# Tuning a nanobody against a single-stranded DNA-binding protein

The target is the single-stranded DNA-binding protein of Acidocella, from a family that coats and protects unwound DNA. The site combines a patch of β-strands with nearby loops and the C-terminal end of this sequence, and it is rich in arginine and lysine.

Target: MADINQVELMGRLGSDAEIRTTQSGRDVASFSIATDTGWYDKDKGEWRKNLHWHKIVTFQPGLIGVLRDKGKKGVRVIVNGELSYRAWRKDGETTDRSEAEIIVGNDGGINFIDRDRAEPA

Starting nanobody: QVQLVESGGGPVEAGGSLRLSCAASGRLFSDDFMAWFRQAPGKEREFLSVLPLSETKASIADSVKGRFTMSRDPAKITVYLQMNGLKPEDTAVYYCAAGWWPDDYDYVKRSDVDDWGQGTQVTVSS

The predicted pose of the binder on its target:
């Protein structure tokens, strides 16, 4: 019986998606999205932000193609993927660092949310 | 793509007041911002104020705080810059801007701006 590892996020790209080729010759796309799960504070009349950044990575050629075209700063997406951790070590440190990533594979997806149009006459 | 049309610039005597307007058309999210910048001759564009479209309280740069205020028409996507106590040093082209950044909107870098207006000239005579 397989375990469950599923993450769903909705947020906006902080910069254009980056596409590069790994040493093995596979293409990979990556980007970061910001999520704000805040709320409106009625007492203060202001939005209270709860902001987090998430790194999204995909090796799926179809998604890479879409991201090359549509993966621009400020675009809003729904991401379905798998939580993964990369270990790395900063020069001069004796302990590993761990960075979370969301890997979008065959069972996941990236869905683009269209912006609303300002109403024309 | 967002089109921004500024109006309300022109000549004014020192100590006077002007109100600039910027009307936006095109596609925006409610958490996009609109902002005002200015560019004096021979200088770089300077941030003045920013207002997220979901809010009514603007942030104003310290250099003009107390003299300039930013507001929005609640019925449409139009922002205003009310400029009081104008000085010859305020002479510049004033630009409307739109964009998005997820951090708190108390300051906007030029690199955060996605769309600029054409600019409107303000000239303050002594």
């Amino acid at each position: 019986m397989a375990d469950i590892n599923q993450v769903e996020l909705m947020g906006r790209l902080g910069s254009d998606a980056e596409i590069r080729t790994t040493q093995s010759g596979r293409d990979v796309a990556s980007f970061s999205i910001a999520t704000d799960t805040g709320w409106y504070d009625k007492d203060k009349g202001e939005w209270r932000k709860n902001l987090h950044w998430h790194k999204i990575v995909t090796f799926q050629p179809g998604l890479i193609g879409v991201l090359r075209d549509k993966g621009k700063k400020g675009v809003r997406v729904i991401v379905n993927g798998e939580l993964s951790y990369r270990a790395w070590r900063k020069d001069g440190e004796t302990t590993d660092r761990s960075e979370a990533e969301i890997i979008v594979g065959n069972d996941g997806g990236i869905n683009f949310i269209d912006r609303d149009r300002a109403e024309p006459a | 793509q967002v089109q921004l049309v500024e109006s309300g610039g022109g000549p004014v005597e020192a100590g006077g007041s002007l109100r600039l307007s910027c009307a936006a058309s095109g596609r925006l999210f409610s958490d996009d911002f609109m902002a005002w910048f200015r560019q004096a001759p021979g200088k770089e564009r300077e941030f003045l104020s920013v207002l997220p479209l979901s809010e009514t309280k603007a942030s104003i740069a310290d250099s003009v705080k107390g003299r300039f205020t930013m507001s929005r028409d609640p019925a449409k996507i139009t922002v205003y810059l009310q400029m009081n106590g104008l000085k010859p040093e305020d002479t510049a082209v004033y630009y409307c801007a739109a964009g998005w950044w997820p951090d708190d909107y108390d300051y906007v870098k030029r690199s955060d701006v996605d769309d600029w207006g054409q600019g409107t000239q303000v000239t303050v005579s002594s």

Residues are numbered sequentially along each chain, not by an antibody scheme. All structures and outcomes here are computed, not measured, and come from assessing the interface in predicted complexes.

At the start, the nanobody's first binding loop, CDR1, lies against target R12 and R76 on the strands and follows the target's tail from D114 to A118. Its third loop, CDR3, covers a hydrophobic patch formed by target L13, A34, L51 and W53, and reaches target K49 and K73. This design is the first running best, and each round modifies the running best of that moment.

## Round 1: F29W

The CDR1 substitution F29W comes out far ahead in the prediction and becomes the running best. Phenylalanine rests against target R12, R76, D114 and R115, and tryptophan keeps the arginines while leaving target D114. A backbone hydrogen bond from binder L28 to target D116 also goes. The gain plausibly comes from the indole ring, whose broad, electron-rich face suits the flat, positive ends of arginine side chains.

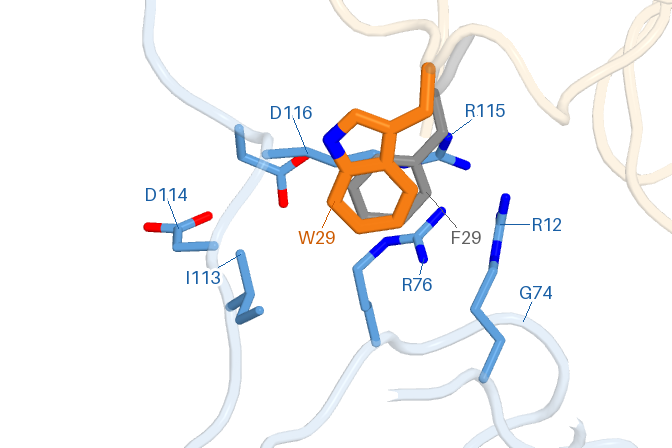
F29W beside target R12, R76 and R115, with the old side chain in gray, the new one in orange and target residues in blue. The close-ups each come from a single predicted structure, whose polar contacts are dashed; the description keeps to bonds found in a majority of the models.

## Round 2: W29F, S54G and S111D

Together, W29F, S54G and S111D make a far poorer predicted binder and are dropped. Phenylalanine regains target D114, but binder D32 loses a salt bridge to target R115. In CDR2, glycine gives up serine's faint contact with target Y40 and W47, while binder position 111 in CDR3 has no stable partner either way. Reversing the previous gain is the likeliest cause, though this round cannot separate the substitutions.

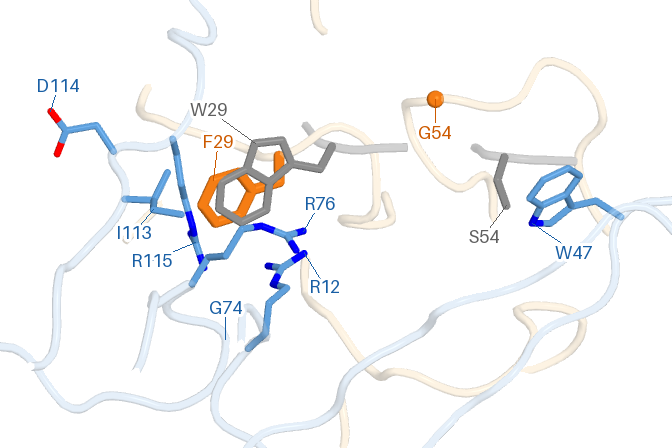
W29F and S54G with target R12, W47, R76 and R115.

## Round 3: S54I

S54I falls far behind in the prediction, so serine stays. The serine only grazes target Y40 and W47, yet with isoleucine the nanobody cannot be placed reliably on the target. A bulky, branched side chain might disturb CDR2, but such light contacts do not explain so large a loss.

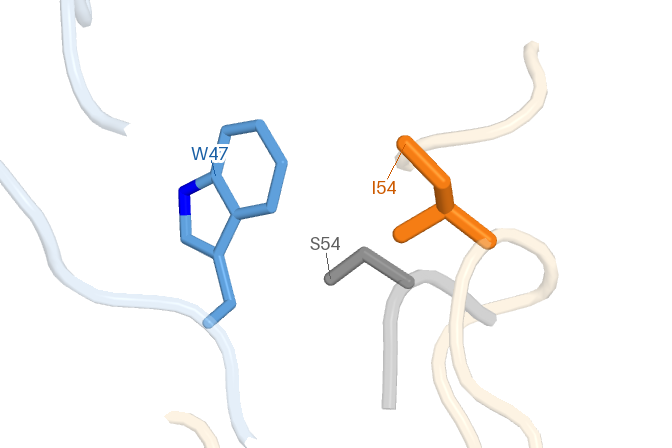
S54I next to target W47.

## Round 4: W29N

With W29N, the nanobody is a far poorer predicted binder, and tryptophan is retained. In place of a ring lying against target R12, R76 and R115, the variant has a small amide and no dependable binding arrangement. This suggests that the arginine cluster needs a broad surface to lie on.

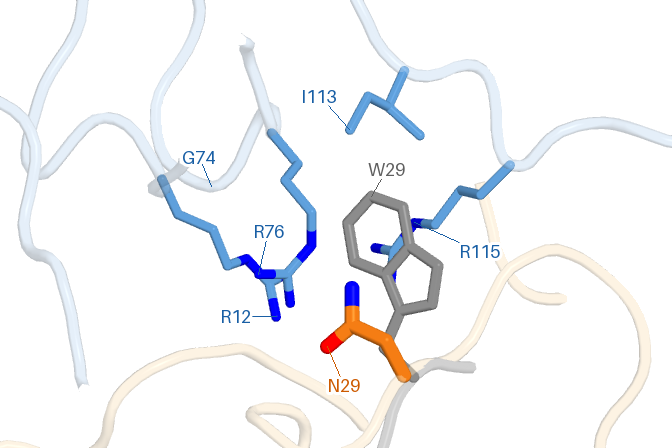
W29N overlaid on the earlier design's pose, among target R12, R76 and R115.

## Round 5: D103A

The CDR3 substitution D103A leaves the design far behind in the prediction and is discarded. In the running best, the aspartate merely brushes target K49 and L51, but with alanine the whole placement becomes uncertain. The contacts offer little explanation. The carboxylate may help shape the loop or attract this positive surface from a distance.

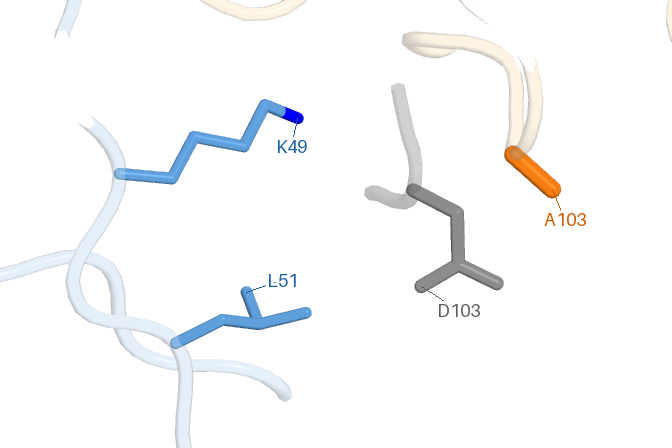
D103A superimposed on the earlier pose, near target K49 and L51.

## Round 6: D32N

D32N, in CDR1, gives a far poorer predicted binder, and the running best stands. The aspartate forms salt bridges with target R12 and R115, whereas the asparagine variant finds no convincing fit. Because asparagine has nearly the same size and shape, the missing negative charge is the probable cause.

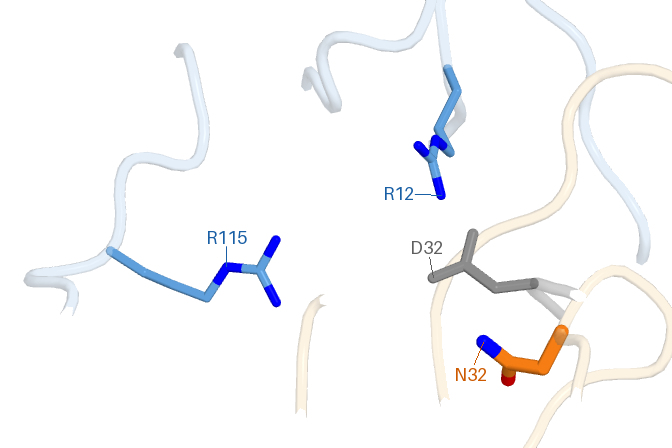
D32N with target R12 and R115.

## Round 7: G26N

G26N, also in CDR1, comes out ahead in the prediction and is carried forward with W29. Glycine has no lasting target contact in the running best, while asparagine settles against target R115. Binder V2 now meets that arginine too, and backbone hydrogen bonds form from binder S25 to target A118 and from binder R27 to target D116. The benefit seems to extend beyond the new side chain, to a better alignment of this stretch with the target's tail.

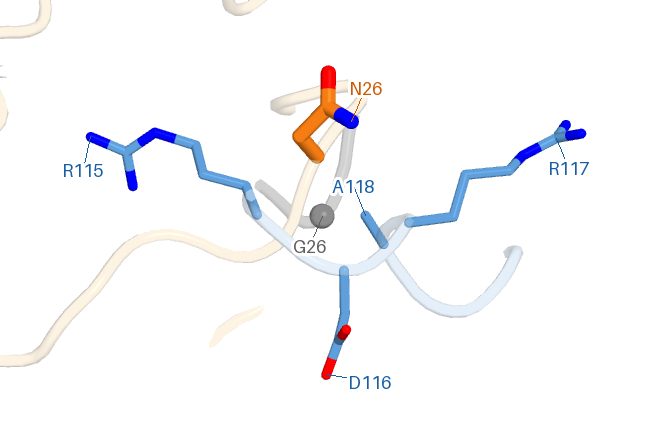
G26N along target R115 to A118, with the old binder laid onto the new pose.

## Round 8: Y105K, S111N and D114T

Combining Y105K, S111N and D114T in CDR3 yields a better predicted binder, and all three enter the running best. Binder position 105 has no consistent partner before or after. N111 gains a hydrogen bond with target K73, involving the backbone, that serine lacked. Binder T114 leans against K73 where the aspartate made a salt bridge, and binder D112 takes over that pairing.

Elsewhere, binder W100 loses its hydrogen bond with K73 and W101 its packing there, while binder I77 reaches target A118. The rearrangement around the lysine may be what helps, but no single substitution can take the credit.

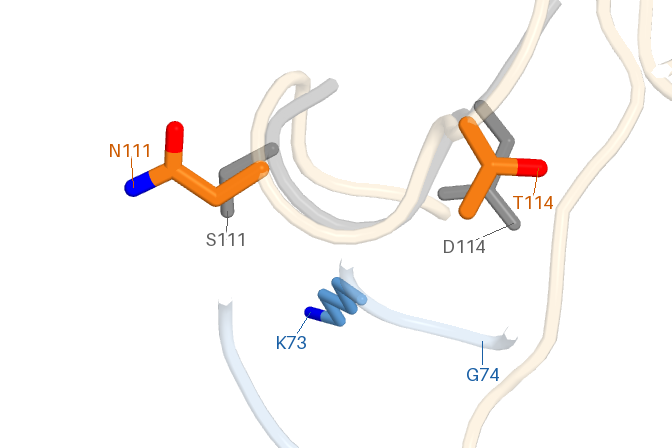
Binder D114T and S111N beside target K73 and G74.

## Round 9: W100R

W100R lands far behind in the prediction and is not kept. This CDR3 tryptophan spreads over target R12, L13, G14, A34 and G74, and the arginine variant has no well-defined position on the target. Glycine and alanine leave room for a flat ring to lie close. Arginine probably covers that surface poorly, while also bringing positive charge near target R12.

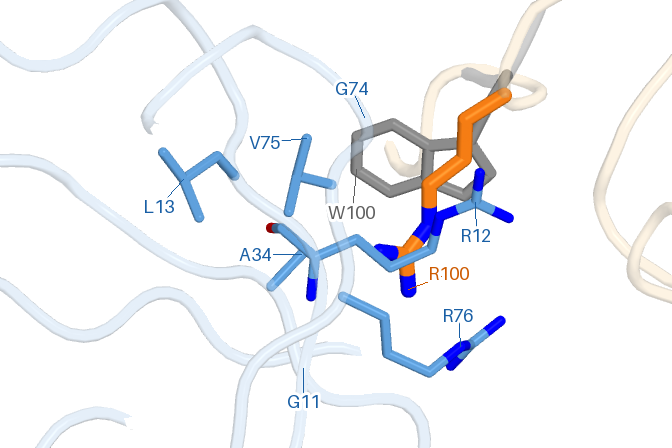
W100R overlaid on the earlier pose, with target R12, L13, A34 and G74.

## Round 10: D31Y

The CDR1 substitution D31Y produces a far poorer predicted binder, so aspartate remains. D31 lies against target R12 and forms salt bridges with R12 and R76. With tyrosine, no trustworthy complex emerges. Although a ring suits these arginines at binder position 29, position 31 appears to need a compact acid.

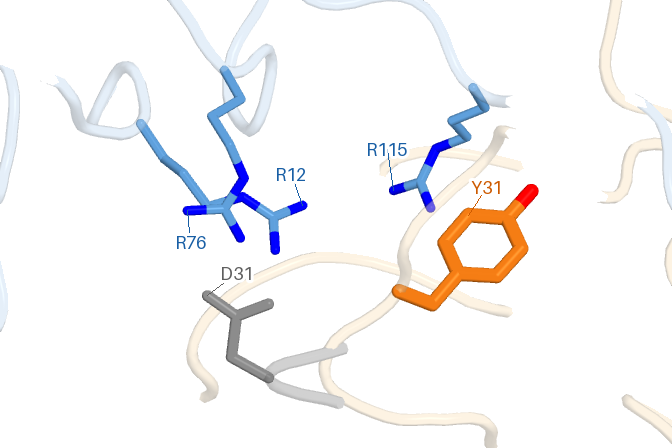
D31Y set onto the earlier pose, near target R12, R76 and R115.

## Round 11: R27E, D31N and D32T

The variant carrying R27E, D31N and D32T comes out far behind in the prediction and is set aside. In the running best, R27 makes backbone hydrogen bonds with target R115 and D116, D31 pairs with target R12 and R76, and D32 with R12 and R115. The variant cannot be positioned with confidence. Neutralizing both aspartates is a likely cause, in line with D32N, but the share of each substitution is unknown.

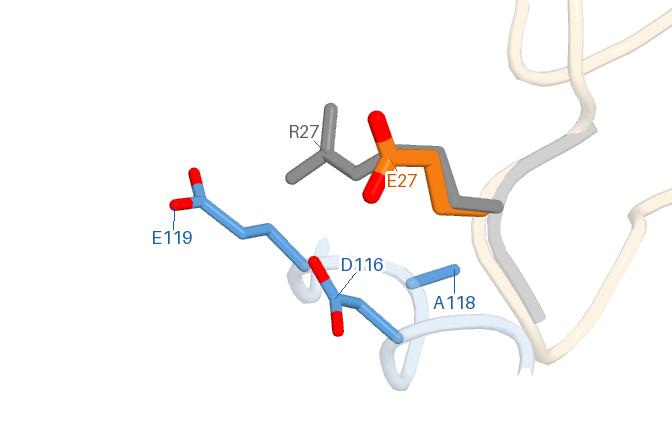
R27E superimposed on the earlier pose, with target D116, A118 and E119.

## Round 12: N26D, D32E and N111S

N26D, D32E and N111S together give a poorer predicted binder, leaving the running best unchanged. The contacts survive: D26 still touches target R115, E32 keeps the salt bridges to target R12 and R115 and adds packing against R12, and S111 retains the hydrogen bond with target K73. They therefore do not explain the decline, and it cannot be pinned on any one substitution.

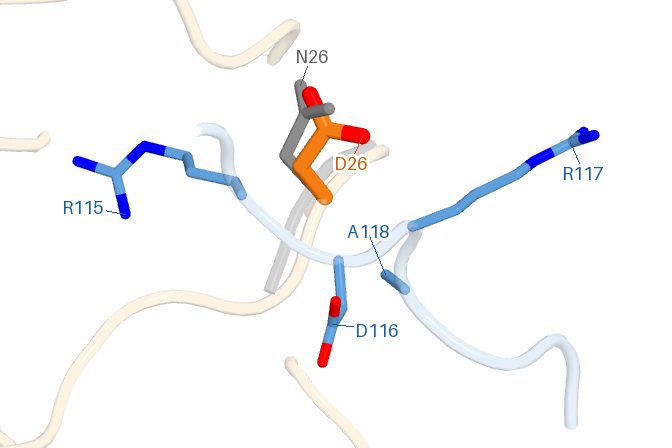
N26D alongside target R115, D116, R117 and A118.

## Round 13: N26L

N26L comes out about level in the prediction, and asparagine stays. Leucine keeps the contact with target R115 and extends to R117, while binder I77 parts from target A118. Since an amide and a hydrocarbon of similar size fare alike, this position may mainly need some bulk against R115, which glycine cannot supply.

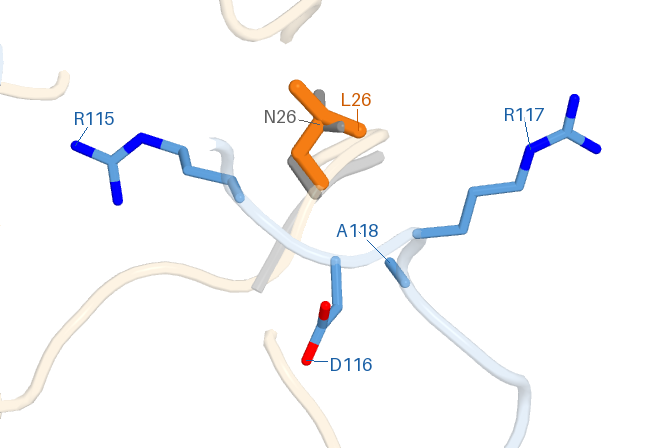
N26L alongside target R115, D116, R117 and A118.

## Round 14: P102K

With P102K in CDR3, the design is about as good a predicted binder as before, and the substitution is not adopted. Proline sits against target L51 and W53 and has a backbone hydrogen bond with K49, whereas lysine only skims these residues. Binder W100 trades target G74 for W53, and binder D112 loses its salt bridge to target K73. Either the lost contacts contribute little, or the tryptophan's new packing compensates.

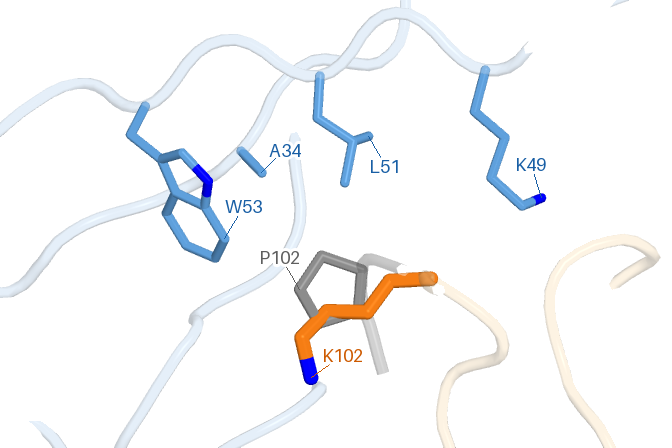
P102K with target A34, K49, L51 and W53.

## Round 15: W29F

On its own, W29F drops the design far behind in the prediction, so W29 is kept. Both rings contact target R12, R76 and R115, which means the list of partners cannot account for the difference. With rounds 1 and 4, the result points to the quality of the contact: indole offers more area and typically stronger cation–π interactions. This reversal could also be enough to explain round 2.

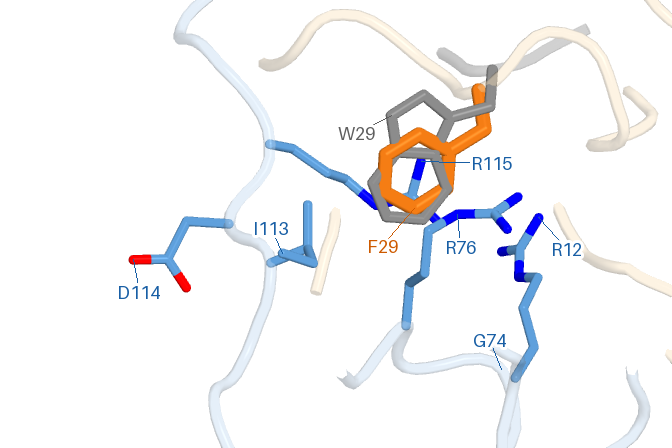
W29F among target R12, R76 and R115.

## Round 16: R27T

R27T finishes roughly even in the prediction, and the running best keeps its arginine. Threonine preserves the backbone hydrogen bonds with target R115 and D116, though it no longer nestles against D116, and binder I77 loses target A118. This CDR1 position seems to work chiefly through its main chain.

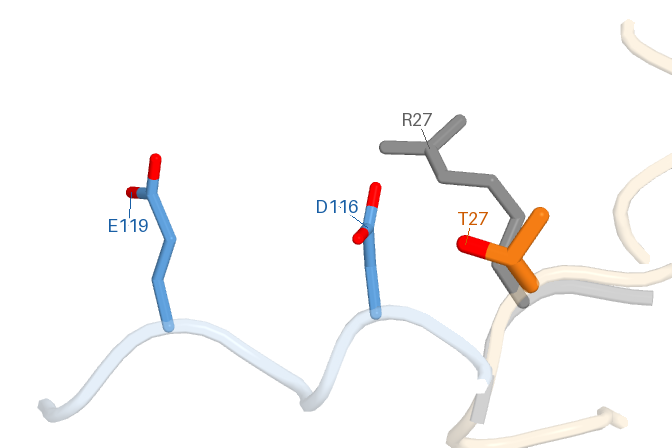
R27T near target D116 and E119.

## Round 17: D31Q

D31Q makes a far poorer predicted binder and is rejected. Aspartate's salt bridges to target R12 and R76 give way to a complex with no reliable arrangement. Glutamine can form hydrogen bonds, but it is longer and neutral. Together with D31Y, this suggests a need for negative charge, a short side chain, or both.

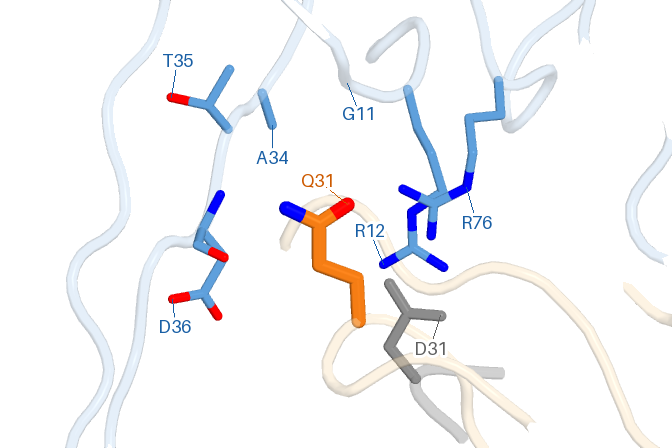
D31Q with target R12, A34, D36 and R76.

## The resulting design

The overall best is the design from round 8, carrying G26N, F29W, Y105K, S111N and D114T. It is a far better predicted binder than the starting nanobody, although its modelled interface is only moderately confident.

Final nanobody: QVQLVESGGGPVEAGGSLRLSCAASNRLWSDDFMAWFRQAPGKEREFLSVLPLSETKASIADSVKGRFTMSRDPAKITVYLQMNGLKPEDTAVYYCAAGWWPDDKDYVKRNDVTDWGQGTQVTVSS

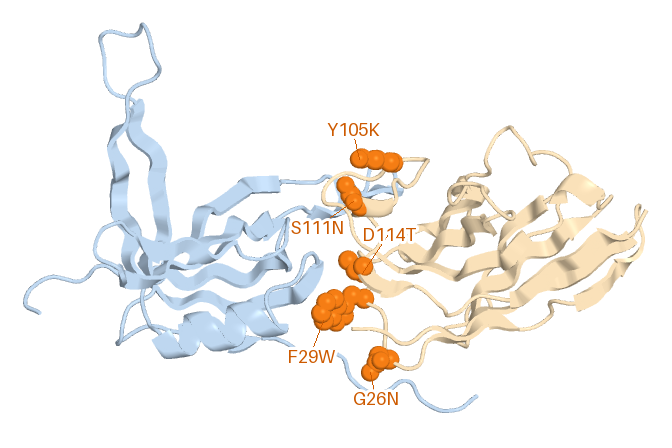
The whole final complex, with the target in pale blue, the binder in pale orange and the side chains that differ from the start as orange spheres.

## What this target wants

The predictions favor a binder that meets target R12, R76 and R115 with both a large ring and negative charge: tryptophan at binder position 29 and aspartates at 31 and 32. They also favor keeping binder W100 over the surface around target L13 and A34. Along the target's tail, they prefer a medium-sized side chain such as asparagine or leucine at binder position 26, with backbone hydrogen bonds on either side. Binder K105, N111 and T114 are favored as a set, with N111, D112 and T114 gathered around target K73.

There is some freedom at binder positions 27 and 102, where threonine and lysine, respectively, leave predicted binding about unchanged. The predictions argue against shrinking W29, neutralizing D31 or D32, or putting arginine at 100. They also disfavor S54I and D103A, so a residue with little direct contact is not necessarily safe to replace.